# Side-chain recognition in a minibinder for complement component 1 Q subcomponent-binding protein

The target was mitochondrial complement component 1 Q subcomponent-binding protein.

Target sequence: MLGCLLGDKAFVEFLTDEIKEEKKIQKHKSLPKMSGNWELEVNGTEAKLSRKVAGEKITVTFNINNSIPPTFGGGEEEPSQDQKTEEQEPELTSTPNFVVEVTKSDGKKTLVLDCHYPEDEFGNEEDSDIFSIKEVSFQATGDSEWRDTNYTLNTDSLDWALYDHLMDFLEDRGVDNNFADELVELSTALEHQEYITFLEDLKGFVKSQ

Starting minibinder sequence: QSQATEKERQREARQIKFLFRLLIYLAVAIKSGDSPEDIEAILEYLEKRMAPASPGAREIAQRALEALLRRARAQ

Backbone model:
Amino acid sequence: MLGCLLGDKAFVEFLTDEIKEEKKIQKHKSLPKMSGNWELEVNGTEAKLSRKVAGEKITVTFNINNSIPPTFGGGEEEPSQDQKTEEQEPELTSTPNFVVEVTKSDGKKTLVLDCHYPEDEFGNEEDSDIFSIKEVSFQATGDSEWRDTNYTLNTDSLDWALYDHLMDFLEDRGVDNNFADELVELSTALEHQEYITFLEDLKGFVKSQ
Amino acid sequence: QSQATEKERQREARQIKFLFRLLIYLAVAIKSGDSPEDIEAILEYLEKRMAPASPGAREIAQRALEALLRRARAQ
Repeated sequence: MLGCLLGDKAFVEFLTDEIKEEKKIQKHKSLPKMSGNWELEVNGTEAKLSRKVAGEKITVTFNINNSIPPTFGGGEEEPSQDQKTEEQEPELTSTPNFVVEVTKSDGKKTLVLDCHYPEDEFGNEEDSDIFSIKEVSFQATGDSEWRDTNYTLNTDSLDWALYDHLMDFLEDRGVDNNFADELVELSTALEHQEYITFLEDLKGFVKSQ
Repeated sequence: QSQATEKERQREARQIKFLFRLLIYLAVAIKSGDSPEDIEAILEYLEKRMAPASPGAREIAQRALEALLRRARAQ
């Protein structure tokens, strides 16, 4: 009990209170469910959603470590002028990049689509796509690693008709605007759950020995 | 200027980031249509954590909160 330093006791008490407060606002003990019969697998900060459609396997992978914004106006303001927060509405979302993998039942290759949420949706609330495809590539089915020798299609200057077909391809497989909205809720809940888990681990670490 | 001033600025930056994390929870809860009770719980926690924050951090978080609530009402 008092095998720890005096400051450590106060730290444990602080962490106990912090964890209690965070759990009070935690939406629920289980994660939000995705529409469309997605199965969720979580390994630390990495999350993987999978489903089968017409003999295809669809997998969506994201990592909550890569989605922590620095600040909504502070960090960007230092190199520029002083007009950071006064008239602007801040973006208050945690939006992870996500990777979609599509594998056909007999295919030797997996189609890989690297998807991002738009950075500038703050200023435009109209009927724009909630996410965009940034890169498309193939990898050998069962290979979990991208390789430098694979061609990567960048969509920045892609033929618009081809891009629209790629977006329709994802939408037909359940990766659409509704999916993207639900993913934000899931990602936020996962990040909060990991934060609470980290605080509990830290408390246990400070208490030990 | 001084090392103490730099530590105060760093502390304020961390406070702002923490408060914005709570604001993100609130924004998601509103968009998701969570119950008034769940939204109020987040607001109560946010206000509790704003009170001991530095004046600069409180001002920034308050402006963001007001913007978020104004946007929510416009819907």

All structures and binding outcomes described here were predicted by computation, and none was measured in an experiment.

## Trial 1: L22F

The L22F swap in binder helix 1 was predicted to be deleterious, leaving the starting design as the running best. Leucine had only grazed target E22 and I25, and with phenylalanine the binder could not be placed reliably. The ring may have needed more room than this position offered.

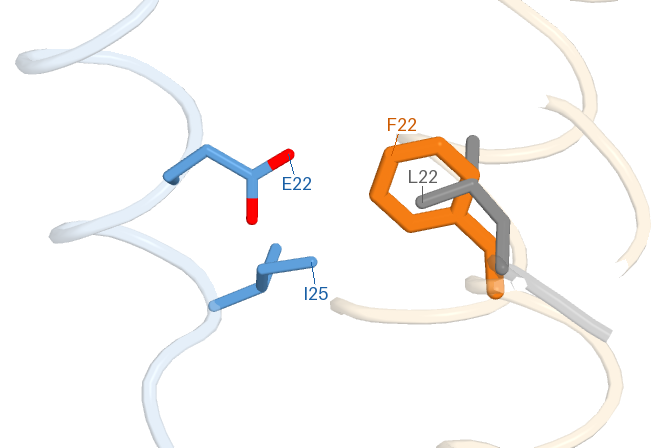
L22F beside target E22 and I25, with the old side chain in gray, the new one in orange and target residues in blue. Throughout, dashed lines are the polar contacts of just the one model drawn; only those that persist from model to model count as bonds in the text.

## Trial 2: A4L/A27S/V28Y

Together, the helix 1 swaps A4L/A27S/V28Y were predicted to be neutral, and they were not kept. Binder V28 had rested against target E185 and T188, whereas tyrosine met V184 and T188. Binder position 4 still had no lasting contact, and position 27 still just brushed target L92. A larger residue apparently fitted at position 28, without net benefit in this combination.

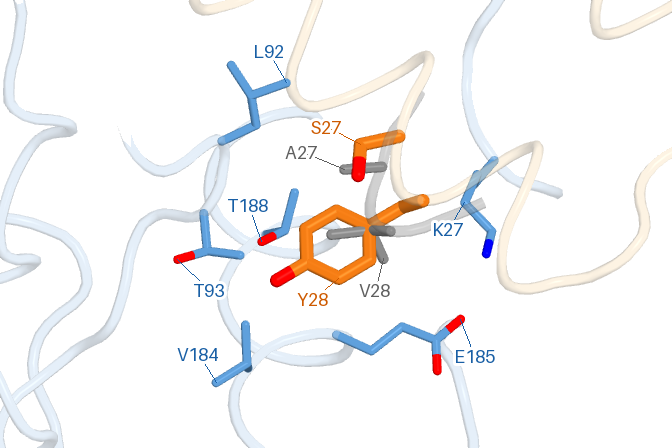
V28Y and A27S with target L92, V184, E185 and T188.

## Trial 3: Y45W

Y45W, in binder helix 2, gave a poorer predicted binder and was dropped. Tyrosine had lain against target E21, E22 and I25 and formed a hydrogen bond to E22. The variant had no dependable docking arrangement, perhaps because the bulkier indole, lacking a hydroxyl, suited this acidic patch less well.

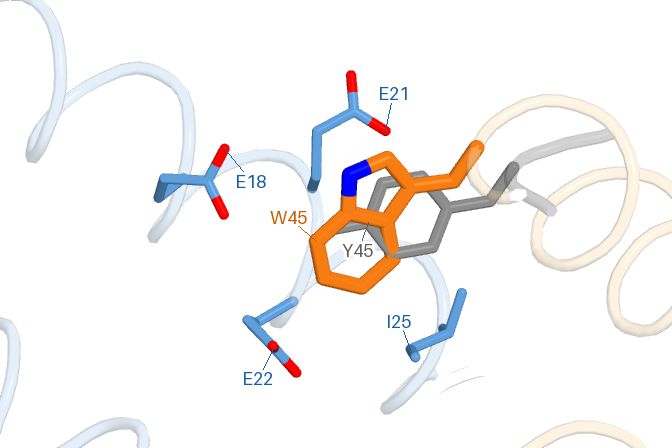
Y45W near target E18, E21, E22 and I25.

## Trial 4: Y45R

With Y45R, the modelled interface improved, and this variant became the running best. Arginine preserved the packing against target E21 and I25 and formed salt bridges with E18 and E22. Its hydrocarbon stem plausibly stood in for the ring while its positive tip complemented the glutamates.

Elsewhere, binder I16 gained contact with target F72, while binder K48 and R49 lost their respective bridges to target E21 and E18. One well-placed charge seemed able to make up for those losses.

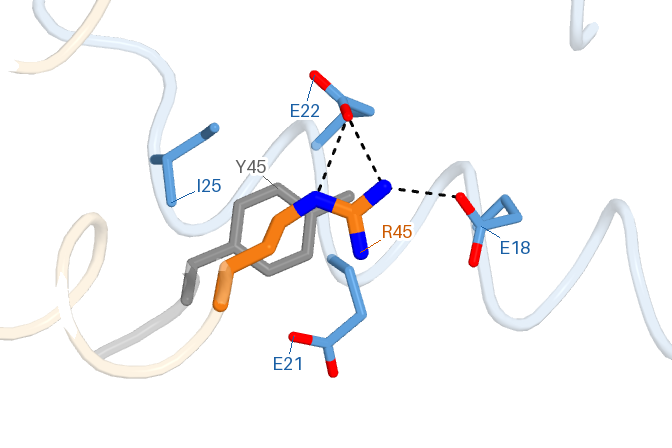
Y45R among target E18, E21, E22 and I25.

## Trial 5: L23Y/I24S/D34I

L23Y/I24S/D34I was expected to hurt greatly and was rejected. In the running best, helix 1 residues L23 and I24 both leaned on target L92, and loop residue D34 formed a salt bridge with target K27. The variant yielded no trustworthy complex. Because hydrophobic shape and charge changed together, no single swap could be blamed.

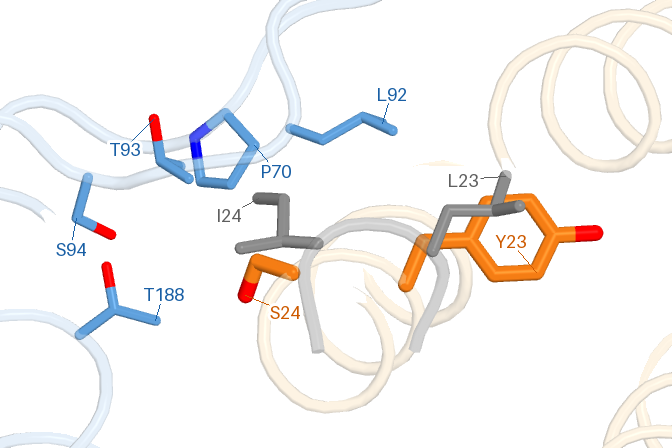
I24S and L23Y near target L92, T93 and S94.

## Trial 6: I24T/K31R/R63Q

The modelled interface deteriorated with I24T/K31R/R63Q, so the running best stood. Binder T24 retained contact with target L92 and added a hydrogen bond to its backbone. Binder R31 kept the bridge to target D181, and Q63 in helix 3 grazed target E87, where arginine had had no stable partner.

However, the binder shifted, losing the packing of its D34 against target K27 and its A67 against target E89. The new hydrogen bond apparently did not offset the cost of the combined changes.

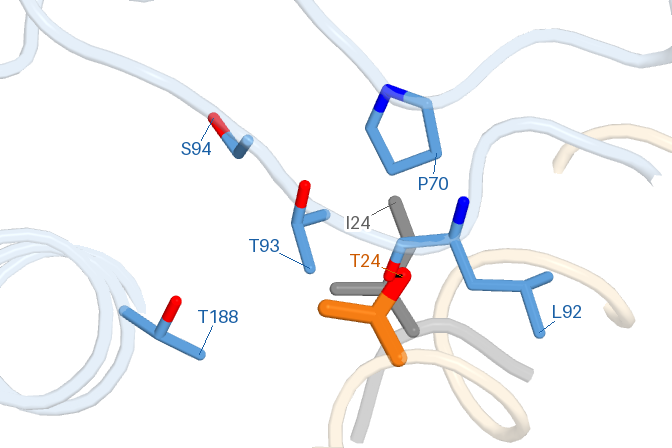
I24T with target P70, L92, T93, S94 and T188.

## Trial 7: S2A

S2A, at the start of binder helix 1, was predicted to be harmless but offered no gain and was not retained. Neither side chain engaged the target consistently. Binder I24 picked up target P69 while binder I16 let go of target F72, an exchange with no evident net effect.

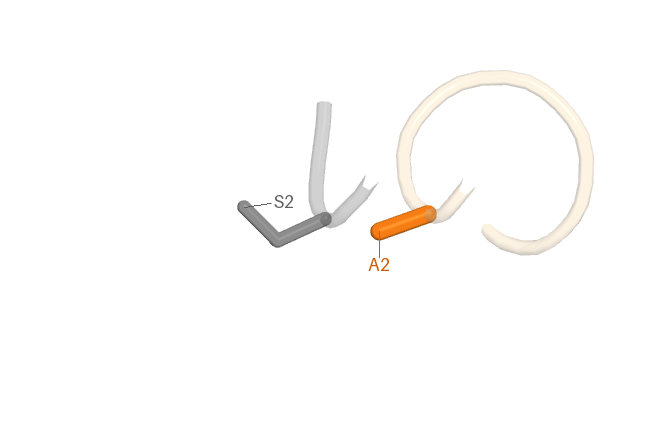
S2A, with no target residue near enough to be drawn.

## Trial 8: A13I/K17G/F20Y

A13I/K17G/F20Y produced a better predicted binder, and all three helix 1 swaps were carried forward. Binder F20 had contacted target L92, whereas tyrosine lay against F72 and P90, whose rings offer good surfaces for aromatic packing. Binder G17 gave up lysine's contact with target F72 and merely skimmed P70, and binder position 13 had no persistent contact before or after. Tyrosine was a plausible source of the gain, but it was not tested alone.

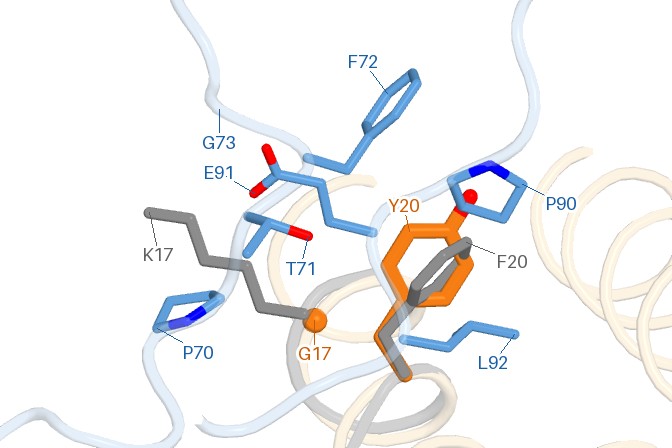
F20Y and K17G beside target P70, F72, P90 and L92.

## Trial 9: A27Y/D34W/A67K

The swaps A27Y/D34W/A67K were predicted to be beneficial and entered the running best. Binder A27 had scarcely reached target L92, but tyrosine extended to E121 and F122. In the binder's loop, D34 had paired with target K27 while sitting near the similarly charged target E185. Tryptophan instead packed against K27 and hydrogen-bonded to E185, possibly relieving repulsion.

Binder position 67 remained in only glancing contact. Binder V28 gained packing against target V184, and binder S32 lost its hydrogen bond to target E185. Either new aromatic residue could have contributed, though their effects were not separated.

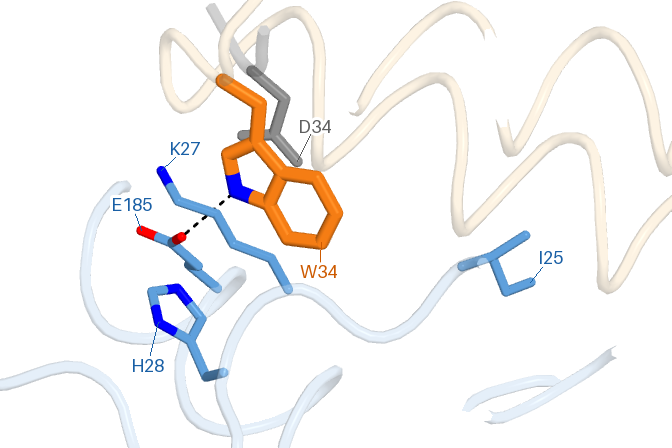
D34W with target I25, K27, H28 and E185.

## Trial 10: R45N

R45N was expected to hurt and was set aside. Asparagine still touched target I25 and made a hydrogen bond to E21, but arginine's bridges to E18 and E22 disappeared. Although binder R49 took over the pairing with target E18, the result suggested that length and positive charge mattered at position 45 itself.

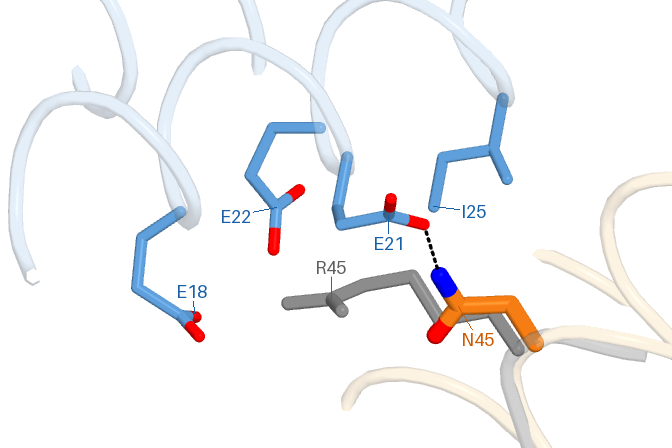
R45N beside target E18, E21, E22 and I25.

## Trial 11: Y27F/A41L/R45E

Y27F/A41L/R45E was predicted to be harmful, and the running best was unchanged. Binder F27 kept target F122 but lost E121, while binder L41, like alanine, hardly reached target K24 and I25. Binder E45 maintained packing against target E21 and I25, but forfeited arginine's bridges and put a negative charge beside E21.

Binder K48 and R49 regained bridges to target E21 and E18. The charge reversal was nevertheless a likely liability, although the other swaps may have shared responsibility.

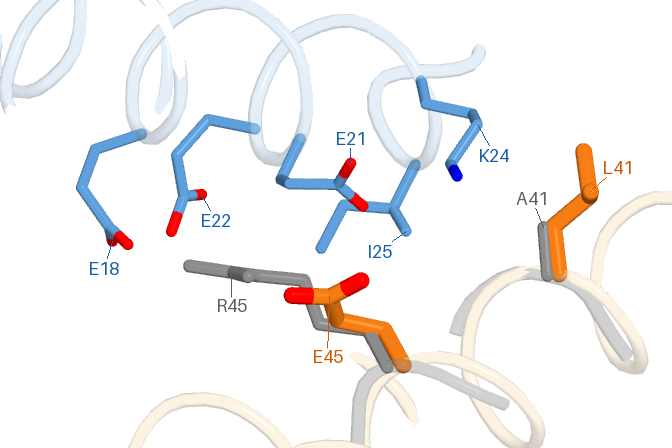
R45E and A41L near target E18, E21, E22, K24 and I25.

## Trial 12: Y20E/Y25F/V28M

A far poorer predicted binder resulted from Y20E/Y25F/V28M, and it was discarded. Binder Y25 had nestled among target I25, I68, T188 and H192, with a hydrogen bond to E191. In the running best, Y20 covered target P90 and L92, and binder V28 met target V184, E185 and T188.

The variant's placement was too uncertain to assign new contacts. Charge on a nonpolar patch, a missing hydroxyl and a longer side chain were all possible causes.

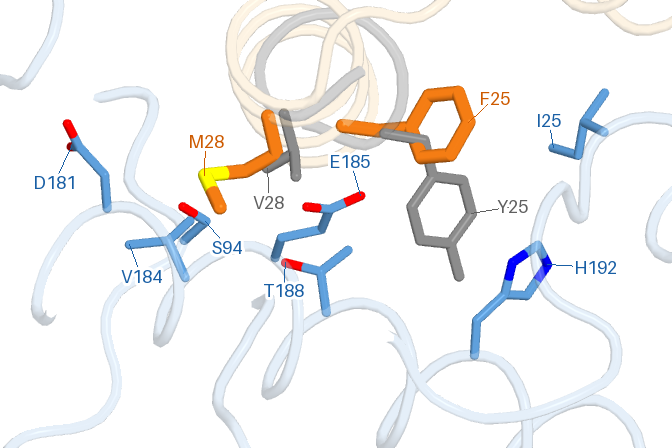
Y25F and V28M, laid onto the earlier design's pose, with target I25, V184, E185, T188 and H192.

## Trial 13: F18Y/W34D/A64L

With F18Y/W34D/A64L, the modelled interface deteriorated sharply, and none of the swaps was kept. Two previously marginal or unengaged binder positions found partners: Y18 hydrogen-bonded to target E22, and L64 met target P90 and L92. Binder D34 recovered its bridge to target K27, but replaced tryptophan's hydrogen bond to E185 with a nearby like charge.

Binder S32, R49 and K67 gained polar interactions, while binder I24, V28 and S32 lost packing against target S94, V184 and E185, respectively. Repulsion and lost packing may have outweighed the gains, but the contacts did not readily explain so large a decline.

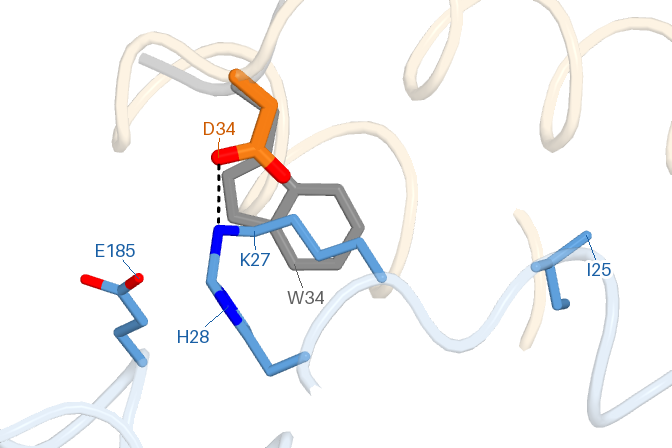
W34D near target I25, K27, H28 and E185.

## Trial 14: I60M

I60M, in binder helix 3, was expected neither to help nor to hurt and was not adopted. Isoleucine had lightly touched target F72 and P90, and methionine settled against F72. Closer contact at this spot was apparently insufficient to improve predicted binding.

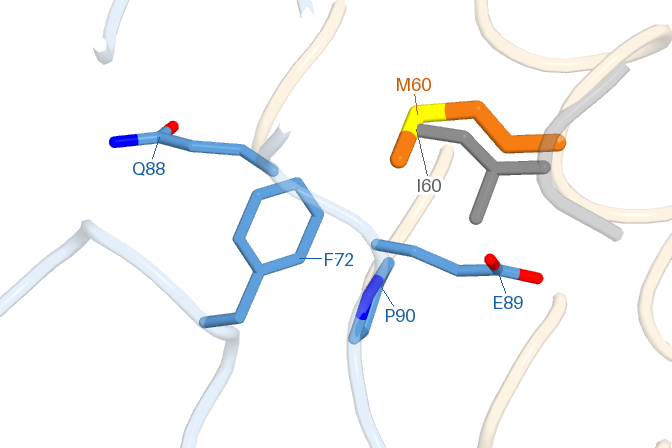
I60M beside target F72, Q88, E89 and P90.

## Trial 15: I13R/I42W/R71F

I13R/I42W/R71F was predicted to be strongly deleterious and was rejected. Binder position 13 stayed at the fringe of target F72. Binder W42 added target H192 to the existing contact with I25, but binder Y25 lost target I25 and binder R45 lost its packing against target E21, suggesting crowding.

Binder R71 had packed against target F122 and hydrogen-bonded to the backbone of E121. Phenylalanine, whose side chain cannot donate that bond, only brushed F122. Either disturbance could have mattered.

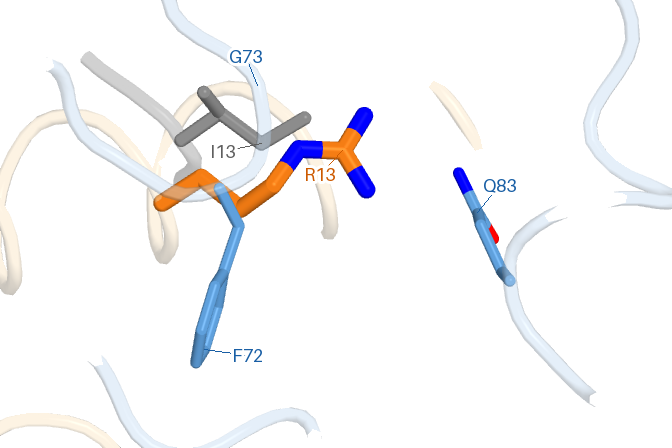
I13R with target F72, G73 and Q83.

## Trial 16: L23Y/Y25N/K67W

L23Y/Y25N/K67W was predicted to be very harmful, so the running best remained. No reliable bound arrangement emerged. Binder L23 had rested on target L92, and binder K67 had made only faint contacts. Asparagine at binder position 25 was probably too small to replace tyrosine's packing and reach target E191. However, L23Y also featured in the large decline of trial 5, so the cause remained unresolved.

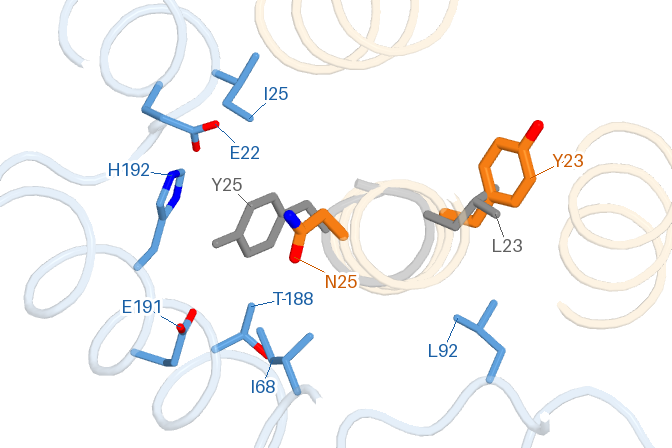
Y25N and L23Y, laid onto the earlier design's pose, with target I25, I68, L92, T188, E191 and H192.

## The overall best design

The design from trial 9, carrying A13I/K17G/F20Y/A27Y/D34W/Y45R/A67K, was the overall best. It was a far better predicted binder than the start, with a confidently modelled interface.

Final sequence: QSQATEKERQREIRQIGFLYRLLIYLYVAIKSGWSPEDIEAILERLEKRMAPASPGAREIAQRALEKLLRRARAQ

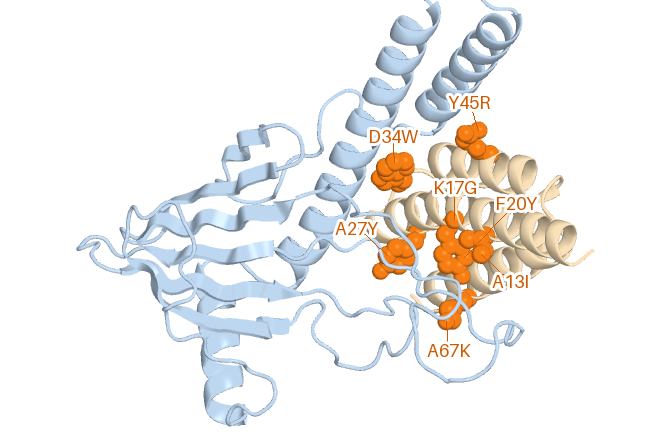
The whole final complex, with the target in pale blue, the binder in pale orange and side chains that differ from the start as orange spheres.

## What the target wants from a binder

The predictions favored a hydrophobic and aromatic face on binder helix 1. Its I16, Y20, L23 and I24 covered target I68, F72, P90, L92 and S94. Binder Y25 and V28 engaged the target helix around T188, and binder Y27 reached target E121 and F122. Compact aliphatic residues supported this face, with binder I42 on target I25 and binder L68 on target F122.

Around this core, the predictions favored positive side chains facing acidic ones. The clearest case was arginine at binder position 45, opposite target E18 and E22. Binder R21 and K31 also paired with target E191 and D181, and binder R71 bonded to the target backbone. At binder position 34, between oppositely charged target K27 and E185, the better designs carried tryptophan, a neutral hydrogen-bond donor.

Single swaps argued against phenylalanine at binder position 22 and tryptophan or asparagine at 45. Less decisively, combined swaps argued against acids at 20, 34 and 45, large rings at 23 and 42, small polar residues at 24, and replacing binder Y25 or R71. Added contacts alone did not ensure better predicted binding, especially when established packing was lost.